Mutating a minibinder against a DUF3617 family protein

The binder covers a broad, largely hydrophobic surface on its target, a DUF3617 family protein from Rhodobacterales. Strands supply most of this surface, helices add leucine, isoleucine and methionine side chains, and charged residues lie among and around them.

Target sequence: MIRLLCLLASSALGATHLYAQEHNFEVEPGQWRFEDSFNVPGLRIADSRTTTKCLAEDDDVQKSLSEIIRDMTGGRDNDCNVSNMSQLPGSISLDIACQTSEAGFQLQSSGRMRYEYGRTSYSGAMSGSLVLQGQEFPYEGQAFAERIGDC

The starting minibinder has 65 residues and makes most of its contacts through its first helix.

Starting sequence: QPSSRALKPFKHFFKFFYIQFILIILYFNGDPDEVEEALKELAEDEDDEEWVEEQLKKFKKRKKK

Predicted structure:
């Protein structure tokens, strides 16, 4: 009993500290139901989506947040920047600004995102402003997800 | 830096959000074929593709009045 604790003490000074920092809630692989919504009142846009996806163990293990964002935009001329990132156990918040250019139009977006997660559930929200052709439109979005079983 | 497992729900939420930005461009008279092409490049599976097609149908219906 006590002997095992003593053996780990000296080798664990750095490792236990790093391990304790990584002992956060991490989402569990499996089948997840996602519920997303998006609203831009000034454009009369309100949309929602429910989907089910199998989240596998992982193929993105070593990617940074910036690399993930860049991959999700397809590496296009669209440029998203993250700032003011704050992380607590099971909670992440950040500012994000994007310039999206398609079909001869340019949309500028800025906002703040906050999400909370555990092993089997997730809740997120984002709000900010869109600028399109010199006009500014407030927007908001929400996301909820829950693990519903094995794949 | 958060682990990739903690980032999976963020990937899903951000992807949904980014697709909405592209759809808004269509609302302001973007070329529907170019917007559709861009959305299809971002779709990862059949559910995304079906959802994109549904959104494009909604847009065309609104344009007809």
């Amino acid at each position: 009993m006590i002997r095992l604790l003593c053996l780990l003490a000296s080798s664990a000074l750095g490792a236990t500290h790093l391990y304790a920092q990584e002992h956060n809630f991490e989402v569990e692989p499996g089948q997840w139901r996602f519920e997303d919504s998006f609203n831009v009142p000034g454009l009369r846009i309100a949309d929602s989506r429910t989907t089910t996806k199998c989240l596998a163990e992982d193929d993105d293990v070593q990617k940074s947040l910036s690399e993930i964002i860049r991959d999700m935009t397809g590496g296009r001329d669209n440029d998203c920047n993250v700032s003011n990132m704050s992380q607590l156990p099971g909670s992440i918040s950040l500012d994000i600004a994007c310039q999206t250019s398609e079909a001869g139009f340019q949309l500028q977006s800025s906002g703040r995102m906050r999400y909370e997660y555990g092993r089997t559930s997730y809740s997120g929200a984002m709000s900010g402003s869109l600028v399109l052709q010199g006009q500014e439109f407030p927007y908001e979005g929400q996301a909820f997800a829950e693990r519903i079983g094995d794949c | 830096q958060p682990s990739s497992r903690a980032l999976k729900p963020f990937k899903h939420f951000f992807k949904f959000f980014y697709i909405q930005f592209i759809l808004i461009i269509l609302y302001f008279n973007g070329d529907p074929d170019e917007v559709e092409e861009a959305l299809k490049e971002l779709a990862e599976d059949e559910d995304d593709e079906e959802w994109v097609e549904e959104q494009l149908k909604k847009f065309k219906k609104r344009k007809k009045k």

All structures and outcomes here are predictions from a model, with no experimental test behind them. Each candidate is made from the running best and compared with it.

The first candidate changes lysine 11 to proline and phenylalanine 13 to leucine, both in the first helix, and comes out behind in the prediction. Pro11 keeps target Ile68 but loses Met72, while Leu13 trades target Ala125, Met126 and Gln142 for Tyr115 and Tyr122. Proline may also disturb the helix, so either mutation could be responsible.

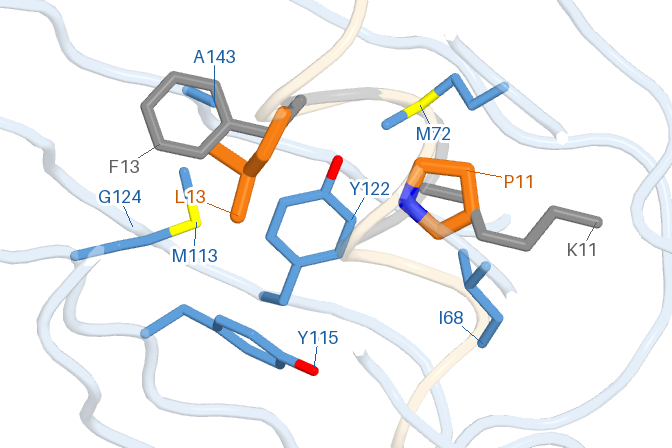
Lysine 11 to proline and phenylalanine 13 to leucine near target Ile68, Met72 and Met113, with old side chains gray, new ones orange and target residues blue. Here and below, any dashes link polar atoms that lie close in one sampled model; the text goes by what most predictions agree on, which may be fewer bonds.

Two loop mutations, proline 2 to phenylalanine and glycine 30 to alanine, are computed to be favorable. Phe2 stays against target Gln87 and adds a backbone hydrogen bond to Lys63. Ala30 rests on target Phe105, which glycine only grazed. A backbone NH, which proline lacks, and an extra methyl group may both help. This becomes the running best.

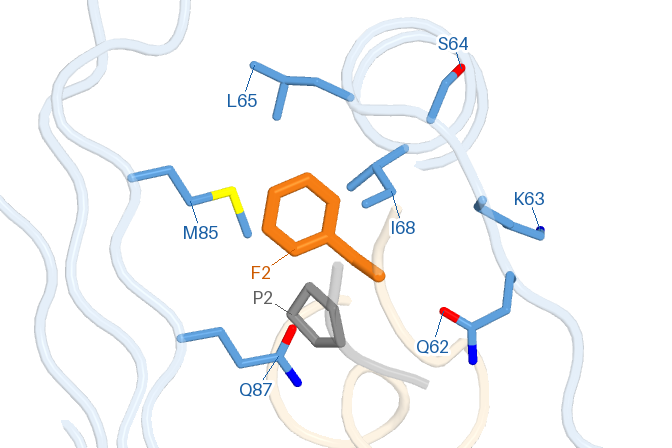
Proline 2 to phenylalanine, with target Lys63, Met85 and Gln87.

Changing proline 9 to alanine and phenylalanine 16 to tyrosine in the first helix is predicted to be damaging. Ala9 remains against target Tyr122 but loses Val27. Tyr16 preserves the old ring's packing and adds hydrogen bonds to target Asp47. These bonds apparently fail to offset losses elsewhere, including the contact of binder Phe14 with target Ile96.

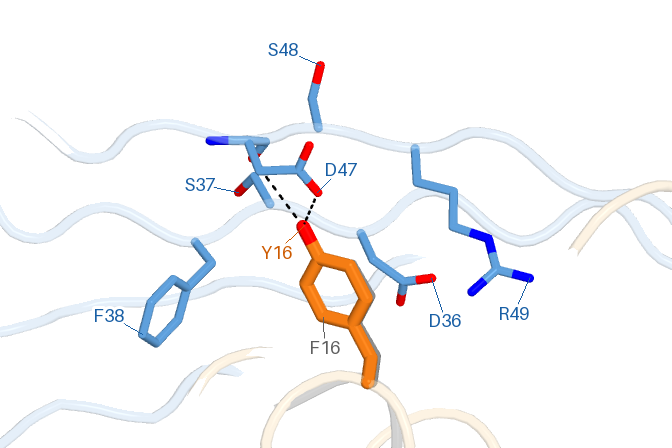
Phenylalanine 16 to tyrosine, with target Asp36, Phe38, Asp47 and Arg49.

In the second helix, glutamate 37 to threonine and alanine 38 to proline are predicted to be tolerated, with no real gain. Neither residue at position 37 touches the target steadily, and Pro38 firms up a marginal contact with target Glu102. This stretch seems peripheral, and the running best stands.

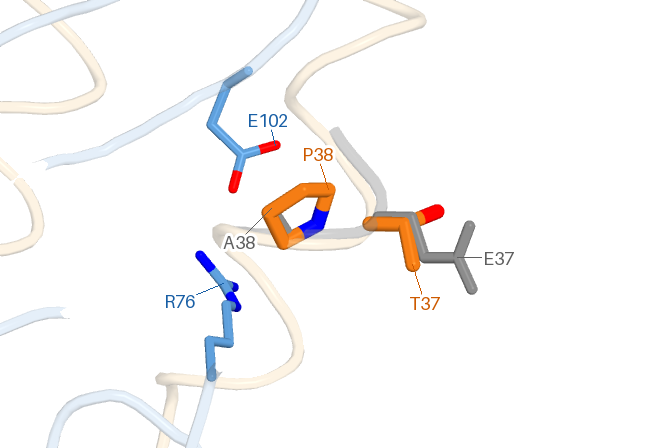
Glutamate 37 to threonine and alanine 38 to proline, with target Arg76 and Glu102.

Late in the first helix, isoleucine 25 to glutamate and phenylalanine 28 to leucine give a candidate that is inferior by the score. Glu25 hydrogen-bonds to target Thr100 and the backbone of Gln106 and Leu107. Leu28 keeps target Leu132 but gives up Leu43, Phe105 and Phe137. Lost aromatic packing and a charge among hydrophobic neighbors are both plausible costs.

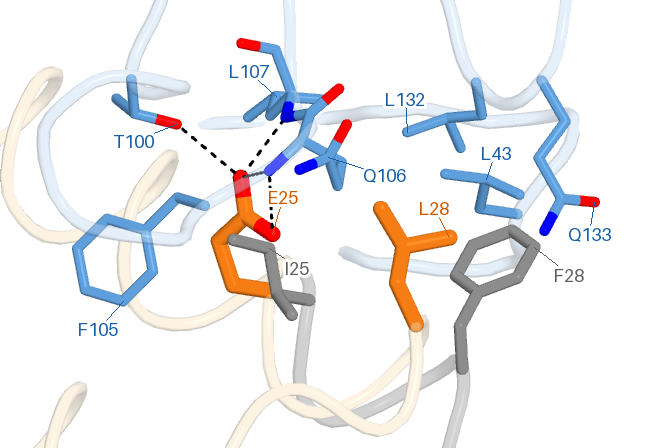
Isoleucine 25 to glutamate and phenylalanine 28 to leucine, with target Thr100, Phe105 and Leu132.

Tyrosine 27 to glutamine in the first helix, paired with alanine 30 to serine in the following loop, is computed to be unfavorable. Gln27 only brushes target Ile45, where tyrosine packed, and Ser30 has no steady hold on target Phe105. Both polar replacements seem poorly matched to these nonpolar partners.

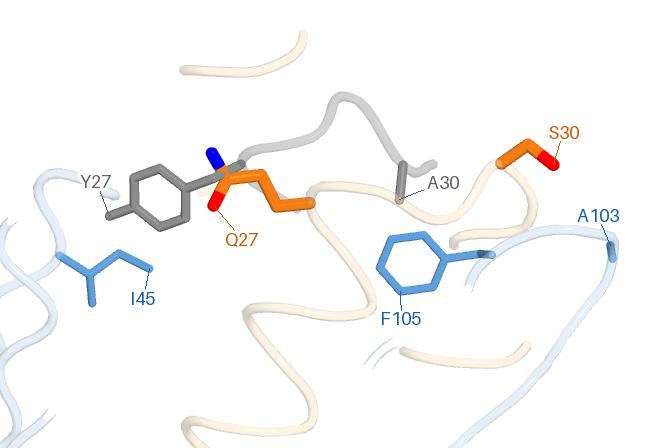
Tyrosine 27 to glutamine and alanine 30 to serine, with target Ile45, Ala103 and Phe105.

With lysine 15 to arginine and phenylalanine 17 to methionine, midway along the first helix, the candidate comes out ahead in the prediction. Lys15 sat near the like charge of target Lys53, whereas Arg15 lies against Met72 and hydrogen-bonds to the backbone of Asp71 and Met72. Met17 retains target Phe38, Met126 and Gly141 and also reaches Tyr139. Reduced repulsion or a more adaptable hydrophobic chain could explain the gain. Both mutations are carried forward.

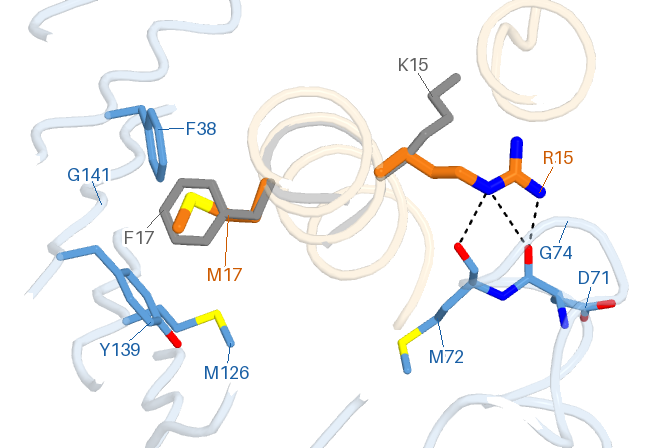
Lysine 15 to arginine and phenylalanine 17 to methionine, with target Asp71, Met72, Met126 and Tyr139.

Isoleucine 25 to lysine together with alanine 30 to tryptophan is predicted to be severely damaging. Both positions still touch target Phe105, and Lys25 exchanges target Glu102 for Leu107 without forming a salt bridge. A partly buried charge or an oversized loop residue may be the problem, but the contacts do not explain so large a drop.

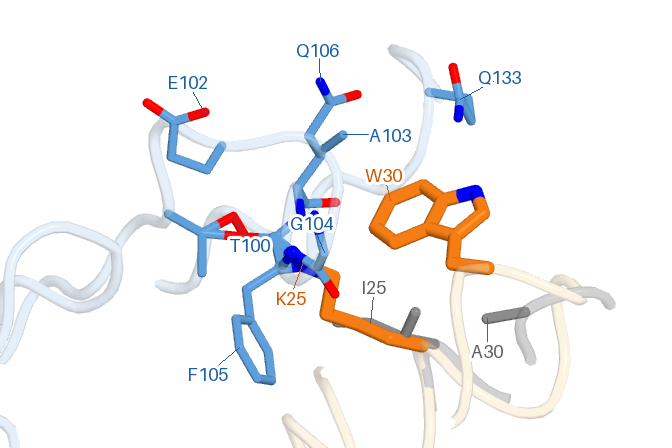
Isoleucine 25 to lysine and alanine 30 to tryptophan, with target Glu102, Ala103 and Phe105.

Proline 9 to leucine and glutamine 20 to glutamate, both in the first helix, are predicted to be advantageous. Leu9 keeps target Val27 and Tyr122 and extends to Trp32, Phe34 and Leu55. Glu20 stays on target Phe38 but replaces a hydrogen bond to Asp47 with a close approach of like charges. Filling the hydrophobic pocket looks the likelier benefit, although it is not tested alone. Both mutations enter the running best.

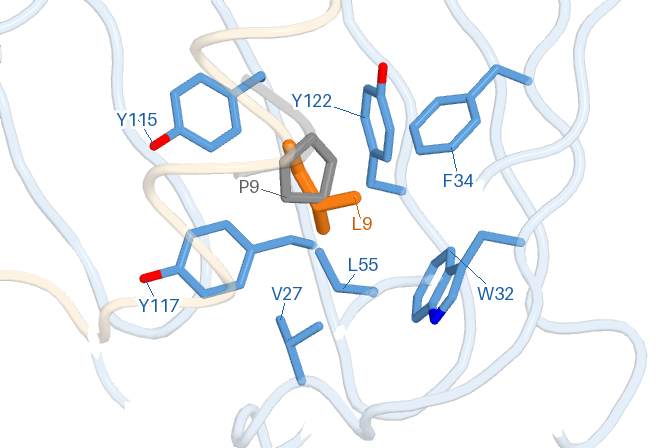
Proline 9 to leucine, with target Val27, Trp32, Phe34, Leu55 and Tyr122.

In the same helix, phenylalanine 13 to arginine and tyrosine 18 to valine come out far behind in the prediction. Arg13 forms a salt bridge with target Asp36 but abandons much of the patch the ring covered, including Met113, Gly124 and Met126. Val18 touches target Asn78, losing Thr73, Cys98 and the hydrogen bond to Thr100. The salt bridge appears a poor exchange for the aromatic packing.

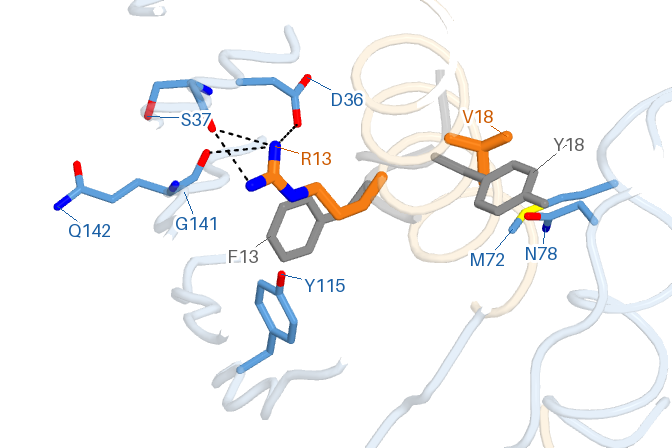
Phenylalanine 13 to arginine and tyrosine 18 to valine, with target Asp36, Asn78 and Tyr115.

Histidine 12 to serine and glutamate 20 to glutamine, also in the first helix, are computed to be strongly unfavorable. Ser12 keeps target Phe34 but loses Lys53 and the hydrogen bond to Asp36. Gln20 recovers its earlier bond to target Asp47, so suspicion falls mainly on the shortened side chain at position 12.

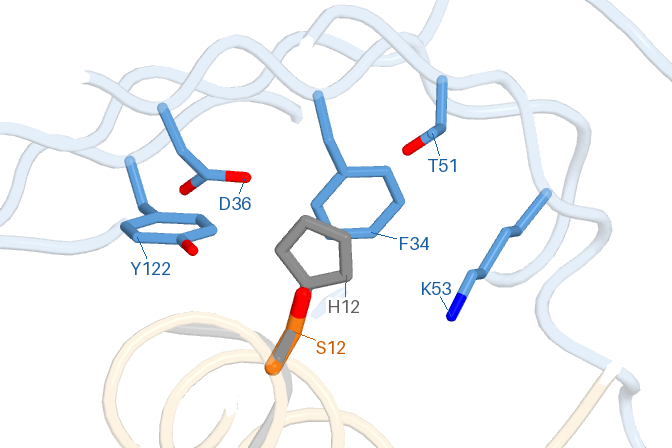
Histidine 12 to serine, with target Phe34, Asp36 and Lys53.

Farther along that helix, isoleucine 22 to leucine and phenylalanine 28 to tyrosine leave the candidate far inferior by the score. Position 22, previously at the fringe of the interface, now meets target Glu102. Tyr28 keeps target Leu43 and Leu132 but exchanges Phe105 and Phe137 for Gln133. Leucine lost the same aromatic partners, which suggests that this pocket suits phenylalanine in particular.

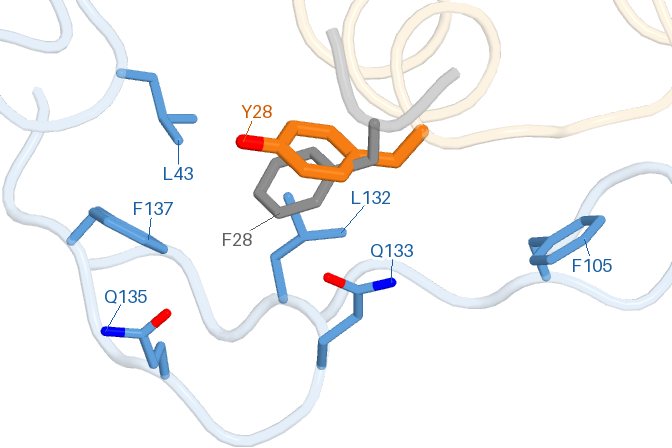
Phenylalanine 28 to tyrosine, with target Leu43, Phe105, Gln133 and Phe137.

Leucine 7 to valine and phenylalanine 16 to histidine, in the first helix, come out about level in the prediction. Val7 keeps target Ile68 without Leu65, and His16 keeps target Asp36 without Ser37 or Phe38. The lost contacts may be dispensable, or offset as binder Phe10 reaches target Leu94. Neither mutation is kept.

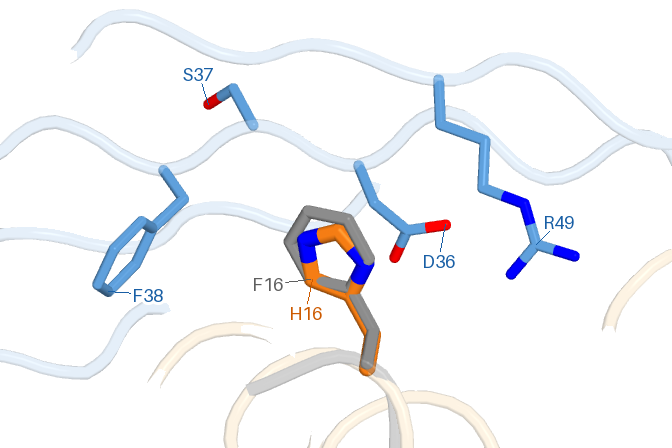
Phenylalanine 16 to histidine, with target Asp36, Ser37 and Phe38.

A candidate with tyrosine 18 to phenylalanine and isoleucine 25 to arginine is computed to be unfavorable. Phe18 retains target Thr73 and Cys98 and adds Cys80, but has no hydroxyl to bond with Thr100. Arg25 gains a salt bridge to target Glu102 and loses Leu107. Either loss might outweigh the new charge pair.

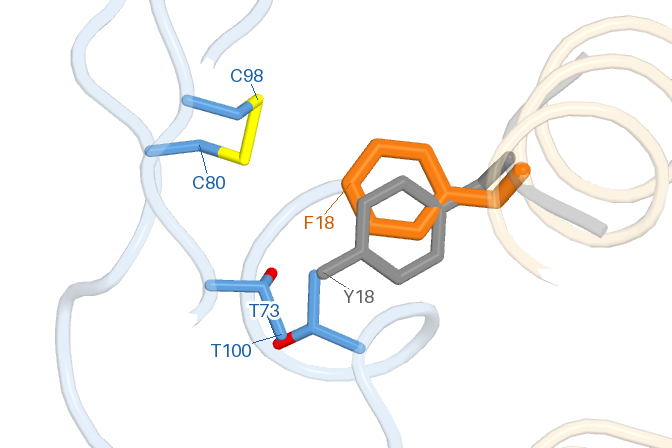
Tyrosine 18 to phenylalanine, with target Thr73, Cys80, Cys98 and Thr100.

Tyrosine 27 to phenylalanine and alanine 38 to valine put the candidate far behind in the prediction. Phe27 loses steady contact with target Ile45, while Val38 settles against target Arg76 and Glu102. Since proline was tolerated at position 38 and glutamine at 27 also accompanied a decline, position 27 is the likelier cause, though the size of the effect is unexplained.

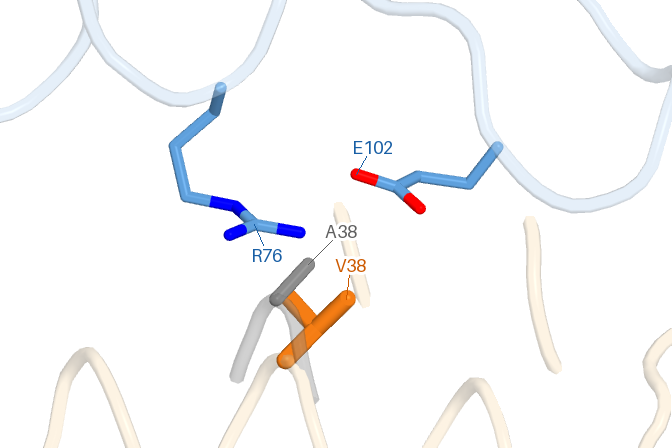
Alanine 38 to valine, with target Arg76 and Glu102.

Mutating phenylalanine 10 to leucine and phenylalanine 16 to leucine in the first helix is predicted to be highly damaging. Leu10 holds target Leu65 and Tyr115 but loses Ile68, Ile69 and Met113. Leu16 retains only target Asp36, as the tolerated histidine did, which points toward the missing ring at position 10 as the main cost.

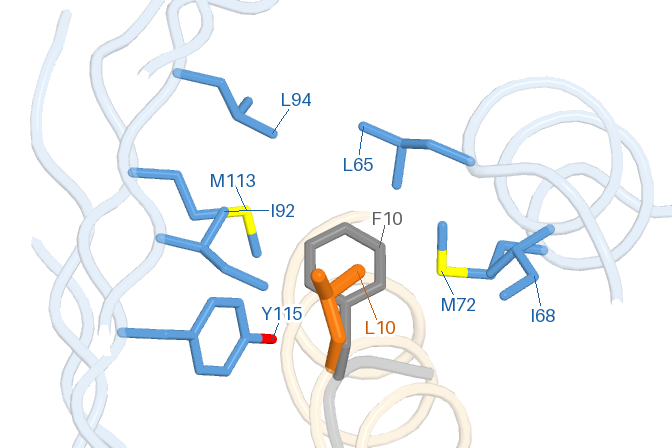
Phenylalanine 10 to leucine, with target Leu65, Ile68, Met113 and Tyr115.

Phenylalanine 21 to lysine with isoleucine 25 to valine, a helical turn apart, is much inferior by the score. Lys21 loses target Ser109 and Met126 and places a charge among Phe38, Leu130 and Tyr139. Val25 keeps only target Phe105. Burying an unpaired charge while thinning the packing is probably costly.

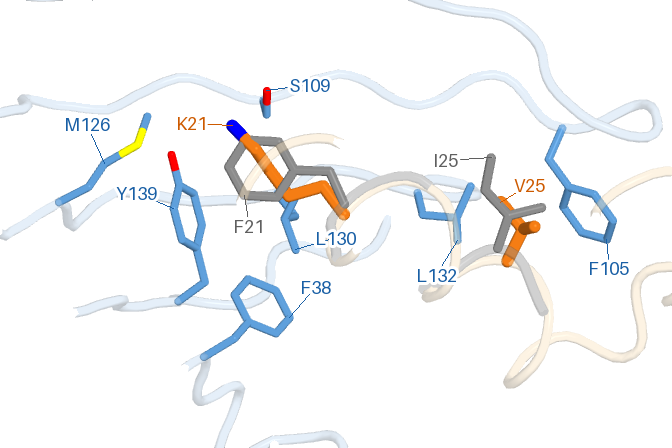
Phenylalanine 21 to lysine and isoleucine 25 to valine, with target Phe38, Phe105, Leu130 and Tyr139.

The overall best design carries proline 2 to phenylalanine, proline 9 to leucine, lysine 15 to arginine, phenylalanine 17 to methionine, glutamine 20 to glutamate and glycine 30 to alanine. It comes out far ahead of the start in the prediction, and its interface is modelled with confidence.

Final sequence: QFSSRALKLFKHFFRFMYIEFILIILYFNADPDEVEEALKELAEDEDDEEWVEEQLKKFKKRKKK

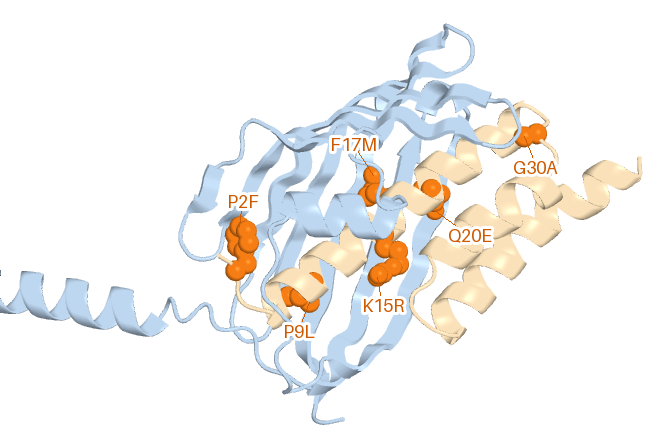
The final complex, with the target pale blue, the binder pale orange and side chains that differ from the start as orange spheres.

Against this target, the predictions favor a first helix rich in large hydrophobic side chains, although paired mutations make each preference an inference. Binder Leu9 fills the pocket at target Trp32, Phe10 spans target Ile69 and Met113, and Phe13 covers the strands at target Gly124. Binder Met17 and Phe21 meet target Phe38 and Tyr139, while Ile25, Phe28 and a small Ala30 gather around target Phe105. The favored designs also keep binder Phe2 near target Gln87, Arg15 on target Met72 and Tyr27 on target Ile45.

Polar groups fare best on residues that also pack well, as with binder His12 bonding to target Asp36 and binder Tyr18 to target Thr100. Binder positions 7, 16, 37 and 38 allow some variation. The predictions argue against smaller side chains at 10, 12 or 13, charges at 13, 21 or 25, proline at 11, and replacing Tyr18, Tyr27 or Phe28. They repeatedly disfavor gaining a hydrogen bond or salt bridge at the expense of hydrophobic packing.